Biochemist: Which surface of the target does this binder cover, and what are the sequences?

Structural biologist: A patch of helix, strand and loop, with hydrophobic side chains among charged and polar ones. The target is a glutamine amidotransferase domain-containing protein from Verrucomicrobiota.

Target: MSLKSDKKNRMRSKQILLVDAVSWTSDYPEGHALRSVPKWFSNALKGAEGVDLHACHIEDDLDKAIDRDIHGVIISGSPSSAMANEAANQNLLLFLRSCLMHRIPVLGVCYGHQMIARFLRGQVQTHPEGLQLMNTEIELTPTGRACLLFKGMRTKFKAISGHADYVPELPPNCHRMAGSELTQIQAFKFQNLLYGVQFHPEFTEEIIKYLWTPRVAQWKEQVSFDLAHRIDTMKDPSPTHTIIQNFVKYLAI

Starting minibinder: MTREEYLKSLSPAGIAELLYYAKVYGSEEDVEKLMKLYNLSEKEFEELVEIGKKKAEEEEKEEQ

Structures and outcomes alike are computed, with no laboratory measurement behind them. Residues numbered up to 64 here are the binder's, and higher numbers are the target's. Each variant is built on the reference, the best design so far, and compared with it.

Biochemist: Gly14, in the binder's second helix, just grazes the target's Arg103. What does Gly14Glu do to complex formation?

Structural biologist: Complex formation is predicted to be favoured, so this becomes the reference. Glu14 also only grazes Arg103, while Tyr21 gains contact with Asn173. Glutamate plausibly steadies the helix and complements the nearby positive charge.

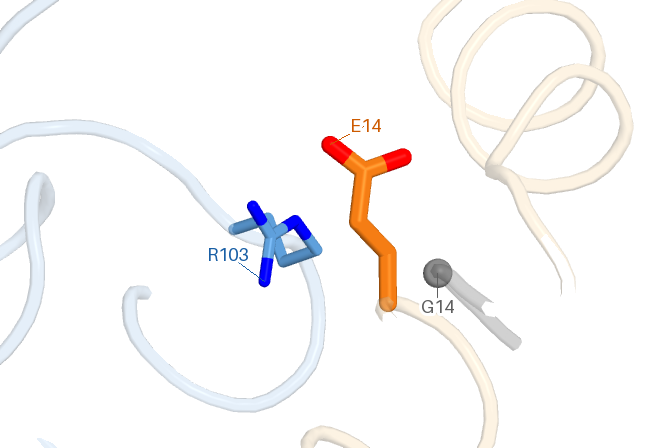
Gly14Glu beside the target's Arg103, with the old residue gray, the new one orange and target residues blue. These views use one predicted model apiece and draw its polar contacts as dashes; the description keeps to bonds found in a majority of the models.

Biochemist: Leu18 rests against Met101 and Arg103. In the fourth helix, Ala56 has no steady contact and Glu59 hydrogen-bonds to Gln191. Does Leu18Asn with Ala56Val and Glu59Asp bind more tightly?

Structural biologist: No, predicted binding is far weaker. Asn18 loses Met101, Asp59 loses the hydrogen bond, and Val56 merely brushes Asn173. Less hydrophobic cover for Met101 could be costly, but these mutations can't be separated.

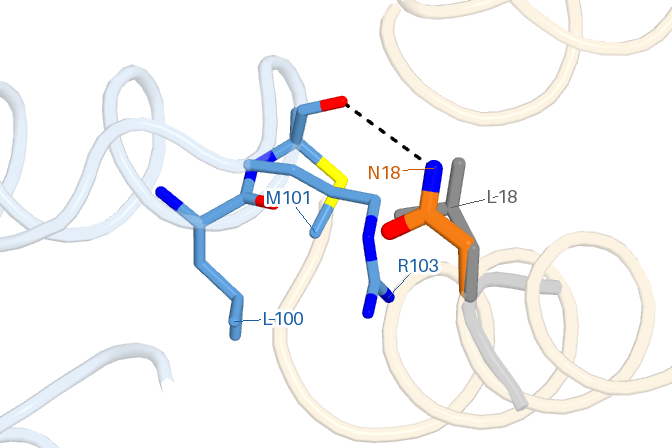
Leu18Asn with the target's Leu100, Met101 and Arg103.

Biochemist: Asp30, in the third helix, forms a salt bridge with Arg97 and touches Met101. Would Asp30Glu hurt how the binder sticks?

Structural biologist: Yes, it's predicted to hurt badly. Glu30 keeps both partners, though Tyr25 loses its hydrogen bond to Asn173. The longer side chain may fit awkwardly, but the contacts don't explain so large a drop.

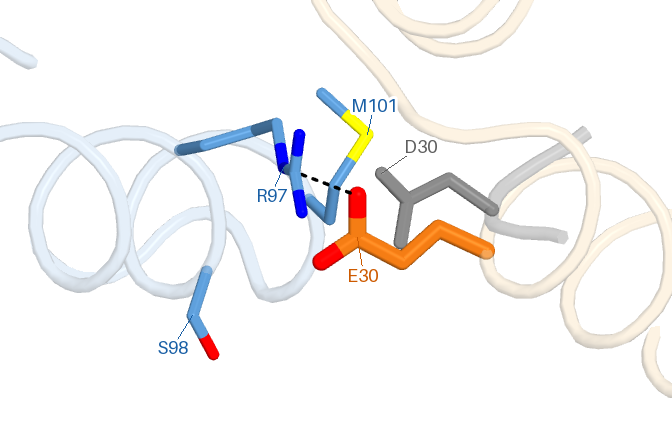
Asp30Glu with the target's Arg97, Ser98 and Met101.

Biochemist: Tyr21, in the second helix, contacts Asn173 and Phe190 and hydrogen-bonds to Gln191. Glu60 bonds to the Asn173 backbone, and Glu62 has no steady partner. How do Tyr21Phe, Glu60Ala and Glu62Ala together affect complex formation?

Structural biologist: They're predicted to leave it about the same, so the reference stays. Phe21 still lies against Phe190 and Gln191, and Tyr6 gains Arg103. The hydrogen bonds from positions 21, 59 and 60 disappear, suggesting that they are dispensable or their loss is offset.

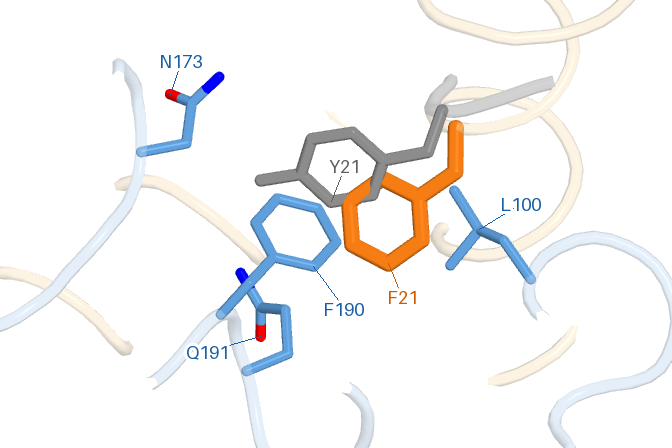
Tyr21Phe with the target's Leu100, Asn173, Phe190 and Gln191.

Biochemist: Tyr25, in the second helix, nestles among Leu100, Phe119, Leu120, Arg121 and Phe190, and hydrogen-bonds to Asn173. Does Tyr25Asn bind more tightly?

Structural biologist: No, binding is expected to be much weaker, and the binder can't be placed reliably. A small amide presumably cannot fill the largely hydrophobic site that the ring occupies.

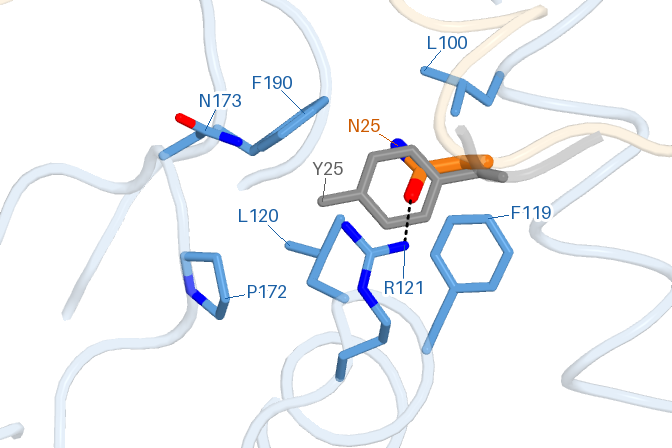
Tyr25Asn with the target's Leu100, Phe119, Leu120, Arg121, Asn173 and Phe190.

Biochemist: Arg3, in the first helix, lies against His102 and Ile104 and hydrogen-bonds to the backbone of Ile70, His102, Arg103 and Ile253. Would Arg3Leu hurt?

Structural biologist: Yes, severely in the prediction, which finds no convincing binding mode. Leucine's side chain cannot donate hydrogen bonds, so it probably forfeits an anchor to the target's backbone.

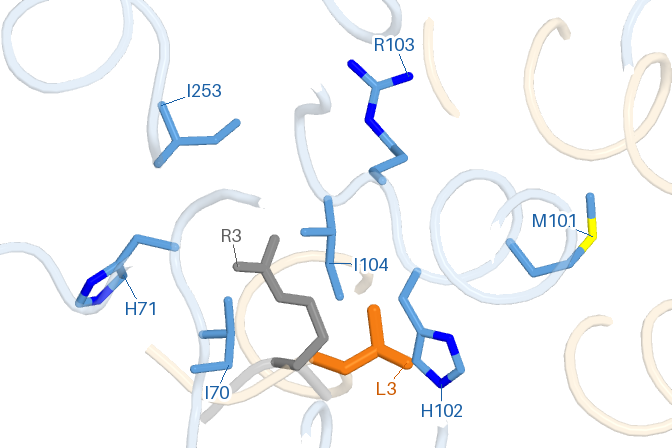
Arg3Leu, overlaid on the reference pose, with the target's Ile70, His102, Arg103, Ile104 and Ile253.

Biochemist: Arg3 grips that backbone, Tyr21 meets Phe190 and Gln191, and Tyr25 fills its hydrophobic site. What happens to complex formation with Arg3Gln, Tyr21Lys and Tyr25Ile?

Structural biologist: It's predicted to be strongly disfavoured, with the binder's position uncertain. Glutamine lacks arginine's reach and charge, and both rings are gone. Any of these changes might be responsible.

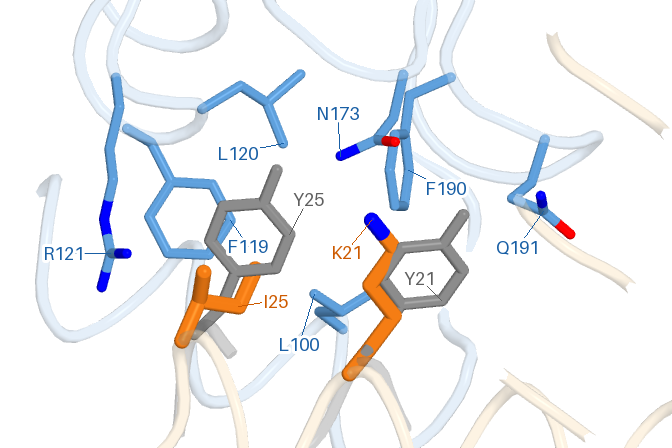
Tyr25Ile and Tyr21Lys, overlaid on the reference pose, with the target's Leu100, Phe119, Leu120, Phe190 and Gln191.

Biochemist: Val24's backbone hydrogen-bonds to Arg121, Glu59 bonds to Gln191, and Arg3 has its backbone partners. Does Arg3His with Val24Asp and Glu59Phe bind more tightly?

Structural biologist: No, modelled binding is far weaker. Asp24 adds a salt bridge to Arg121, and Phe59 trades Gln191 for His175. His3 bonds to Asp69 and His102 but misses Ile70, Arg103 and Ile253, while Tyr21 and Tyr25 lose their links to Asn173. The shorter side chain at position 3 is a suspect, though not isolated.

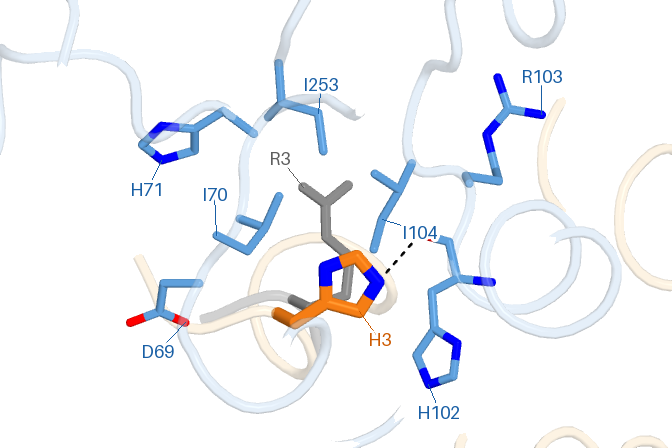
Arg3His with the target's Asp69, Ile70, His102, Arg103, Ile104 and Ile253.

Biochemist: Ala22 touches Met101, while Tyr21 and Glu59 both engage Gln191. Would Tyr21Gln, Ala22His and Glu59Arg hurt?

Structural biologist: Yes, they're predicted to hurt greatly. The binder adopts a different pose, with Gln21 against Lys151 and Tyr250, His22 against Leu148 and Tyr250, and Arg59 without a steady partner. Losing the ring or crowding Met101 could spoil the original fit.

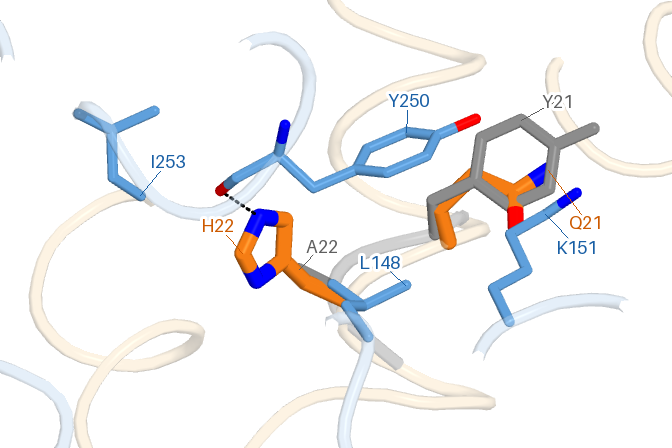
Tyr21Gln and Ala22His, with the reference binder overlaid on the new pose, near the target's Leu148, Lys151, Tyr250 and Ile253.

Biochemist: Tyr21 contacts Asn173, Phe190 and Gln191, Ala56 has no steady partner, and Glu60 bonds to Asn173. What do Tyr21Phe, Ala56Val and Glu60Ala do to complex formation?

Structural biologist: It's predicted to be favoured, and all three carry forward. Phe21 reaches Leu100, and Val56 and Ala60 settle against Asn173, which no longer hydrogen-bonds to Tyr25. Glu59 exchanges its Gln191 bond for a backbone bond to His175. The earlier neutral variant had Glu62Ala instead of Ala56Val, so valine's added packing may matter in this setting.

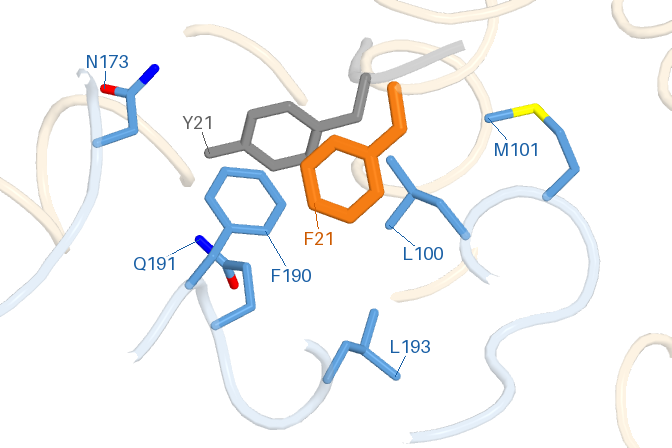
Tyr21Phe with the target's Leu100, Met101, Asn173, Phe190, Gln191 and Leu193.

Biochemist: Glu17, in the second helix, only skims Arg103 and Gln191. Does Glu17Lys bind more tightly?

Structural biologist: Yes, predicted binding is tighter, making this the reference. Lys17 lies along Gln191 and hydrogen-bonds to it. Glu59 regains its own bond to Gln191, although Tyr25 leaves Phe190. Lysine's reach and donor group seem to suit that amide.

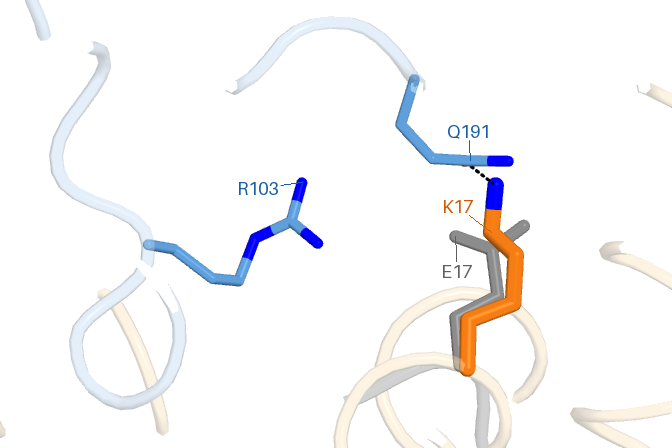
Glu17Lys with the target's Arg103 and Gln191.

Biochemist: Glu14 now forms a salt bridge with Arg103, Phe21 contacts Leu100, Phe190 and Gln191, and Ala60 touches Asn173. Would Glu14Lys, Phe21Arg and Ala60Lys hurt?

Structural biologist: Yes, the predicted damage is large, and no trustworthy placement emerges. Lys14 could repel Arg103, and Arg21 would bring charge to a hydrophobic spot, but the blame can't be divided.

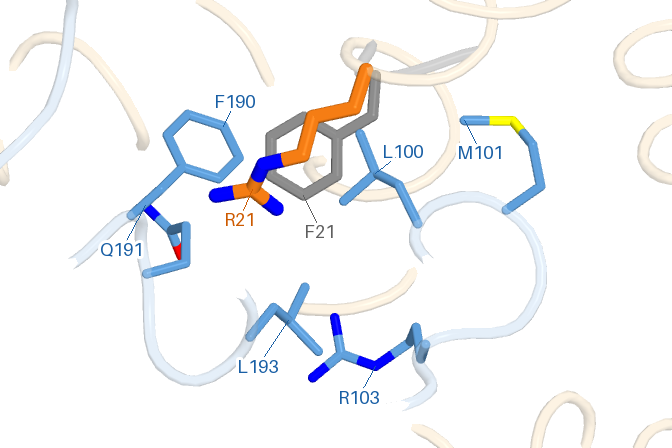
Phe21Arg, overlaid on the reference pose, with the target's Leu100, Phe190, Gln191 and Leu193.

Biochemist: Leu7, in the first helix, leans on His102 and Arg103. How does Leu7Ile affect complex formation?

Structural biologist: It's predicted to be essentially unaffected, so leucine stays. Ile7 keeps the same neighbours, suggesting that either hydrophobic shape fits.

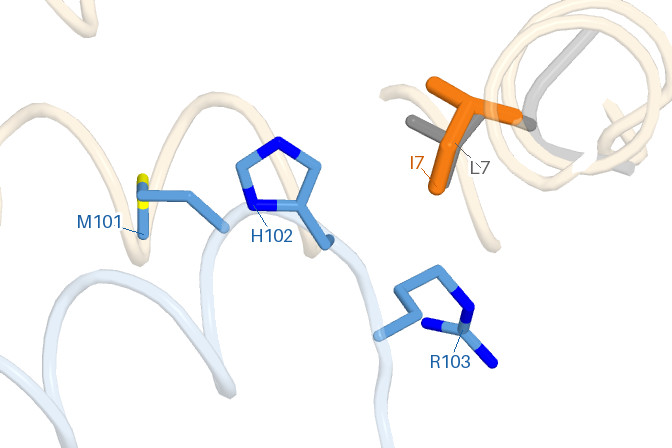
Leu7Ile with the target's Met101, His102 and Arg103.

Biochemist: Tyr6 covers Arg103 and Ile253, Phe21 sits by Leu100, Phe190 and Gln191, and Val56 meets Asn173. Does Tyr6Lys with Phe21Tyr and Val56Leu bind more tightly?

Structural biologist: No, computed binding is weaker. Tyr21 swaps Gln191 for Leu193, and Leu56 extends to Phe190 and Gln191. Lys6 bonds to the Ile253 backbone, while Arg3 gains Ile66 but loses Ile70, Arg103 and Ile253. Disturbing that anchor may explain the decline, though no mutation is isolated.

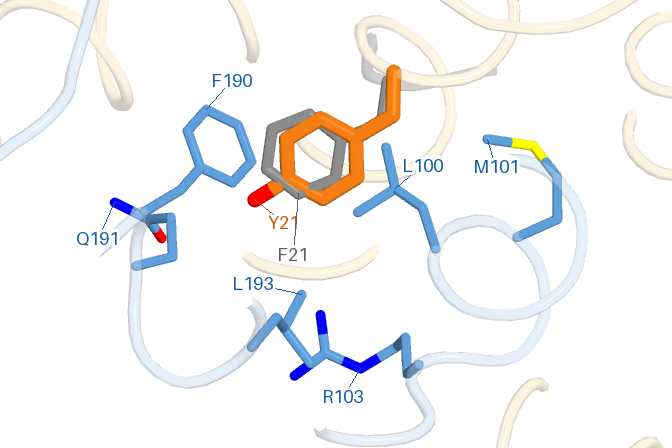
Phe21Tyr with the target's Leu100, Phe190, Gln191 and Leu193.

Biochemist: Val56 rests on Asn173. Would Val56Thr hurt?

Structural biologist: No, the prediction shows no real effect, and valine stays. Similarly shaped Thr56 keeps the contact, so shape may matter more than polarity here.

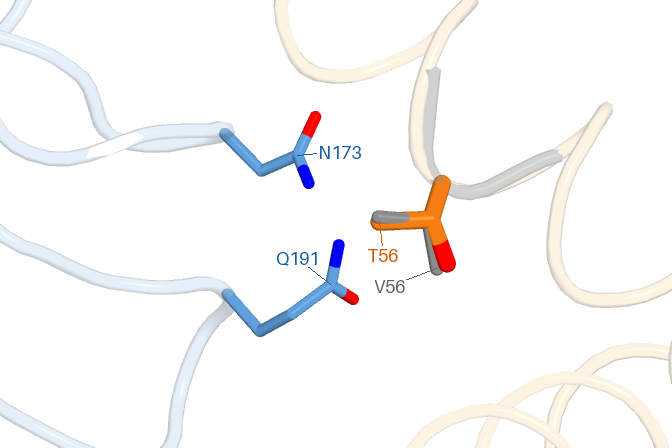
Val56Thr with the target's Asn173 and Gln191.

Biochemist: Which design is best overall?

Structural biologist: The one carrying Gly14Glu, Glu17Lys, Tyr21Phe, Ala56Val and Glu60Ala. It is predicted to bind far better than the starting design, through a confidently modelled interface.

Its sequence: MTREEYLKSLSPAEIAKLLYFAKVYGSEEDVEKLMKLYNLSEKEFEELVEIGKKKVEEEAKEEQ

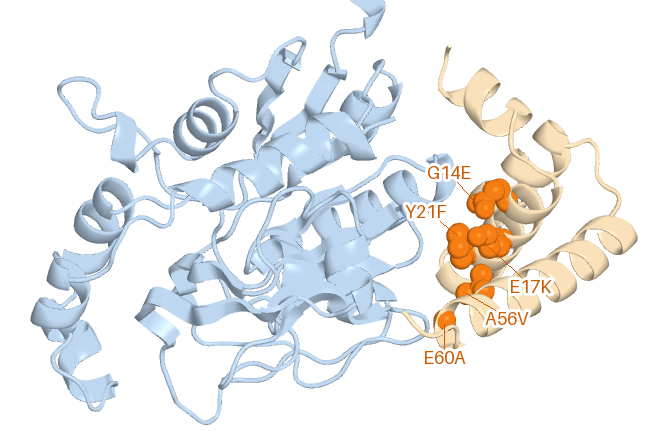
The final complex, with the target pale blue, the binder pale orange and side chains that differ from the start as orange spheres.

Biochemist: So what does this target want from a binder?

Structural biologist: The predictions favour Arg3 reaching the target's backbone, Tyr25 against Leu100, Phe119 and Leu120, and Asp30 paired with Arg97. They also favour Glu14 near Arg103 and Lys17 donating to Gln191. Leucine or isoleucine suits position 7, and valine or threonine suits 56. Combined mutations suggest, less certainly, keeping a ring at 6 and 21, leucine at 18 and alanine at 22 and 60.

The predictions argue against shortening Arg3, shrinking Tyr25 or lengthening Asp30. Variants with glutamine, lysine or arginine at 21 also fare badly, always alongside other changes, and an added salt bridge elsewhere is no guarantee of better predicted binding.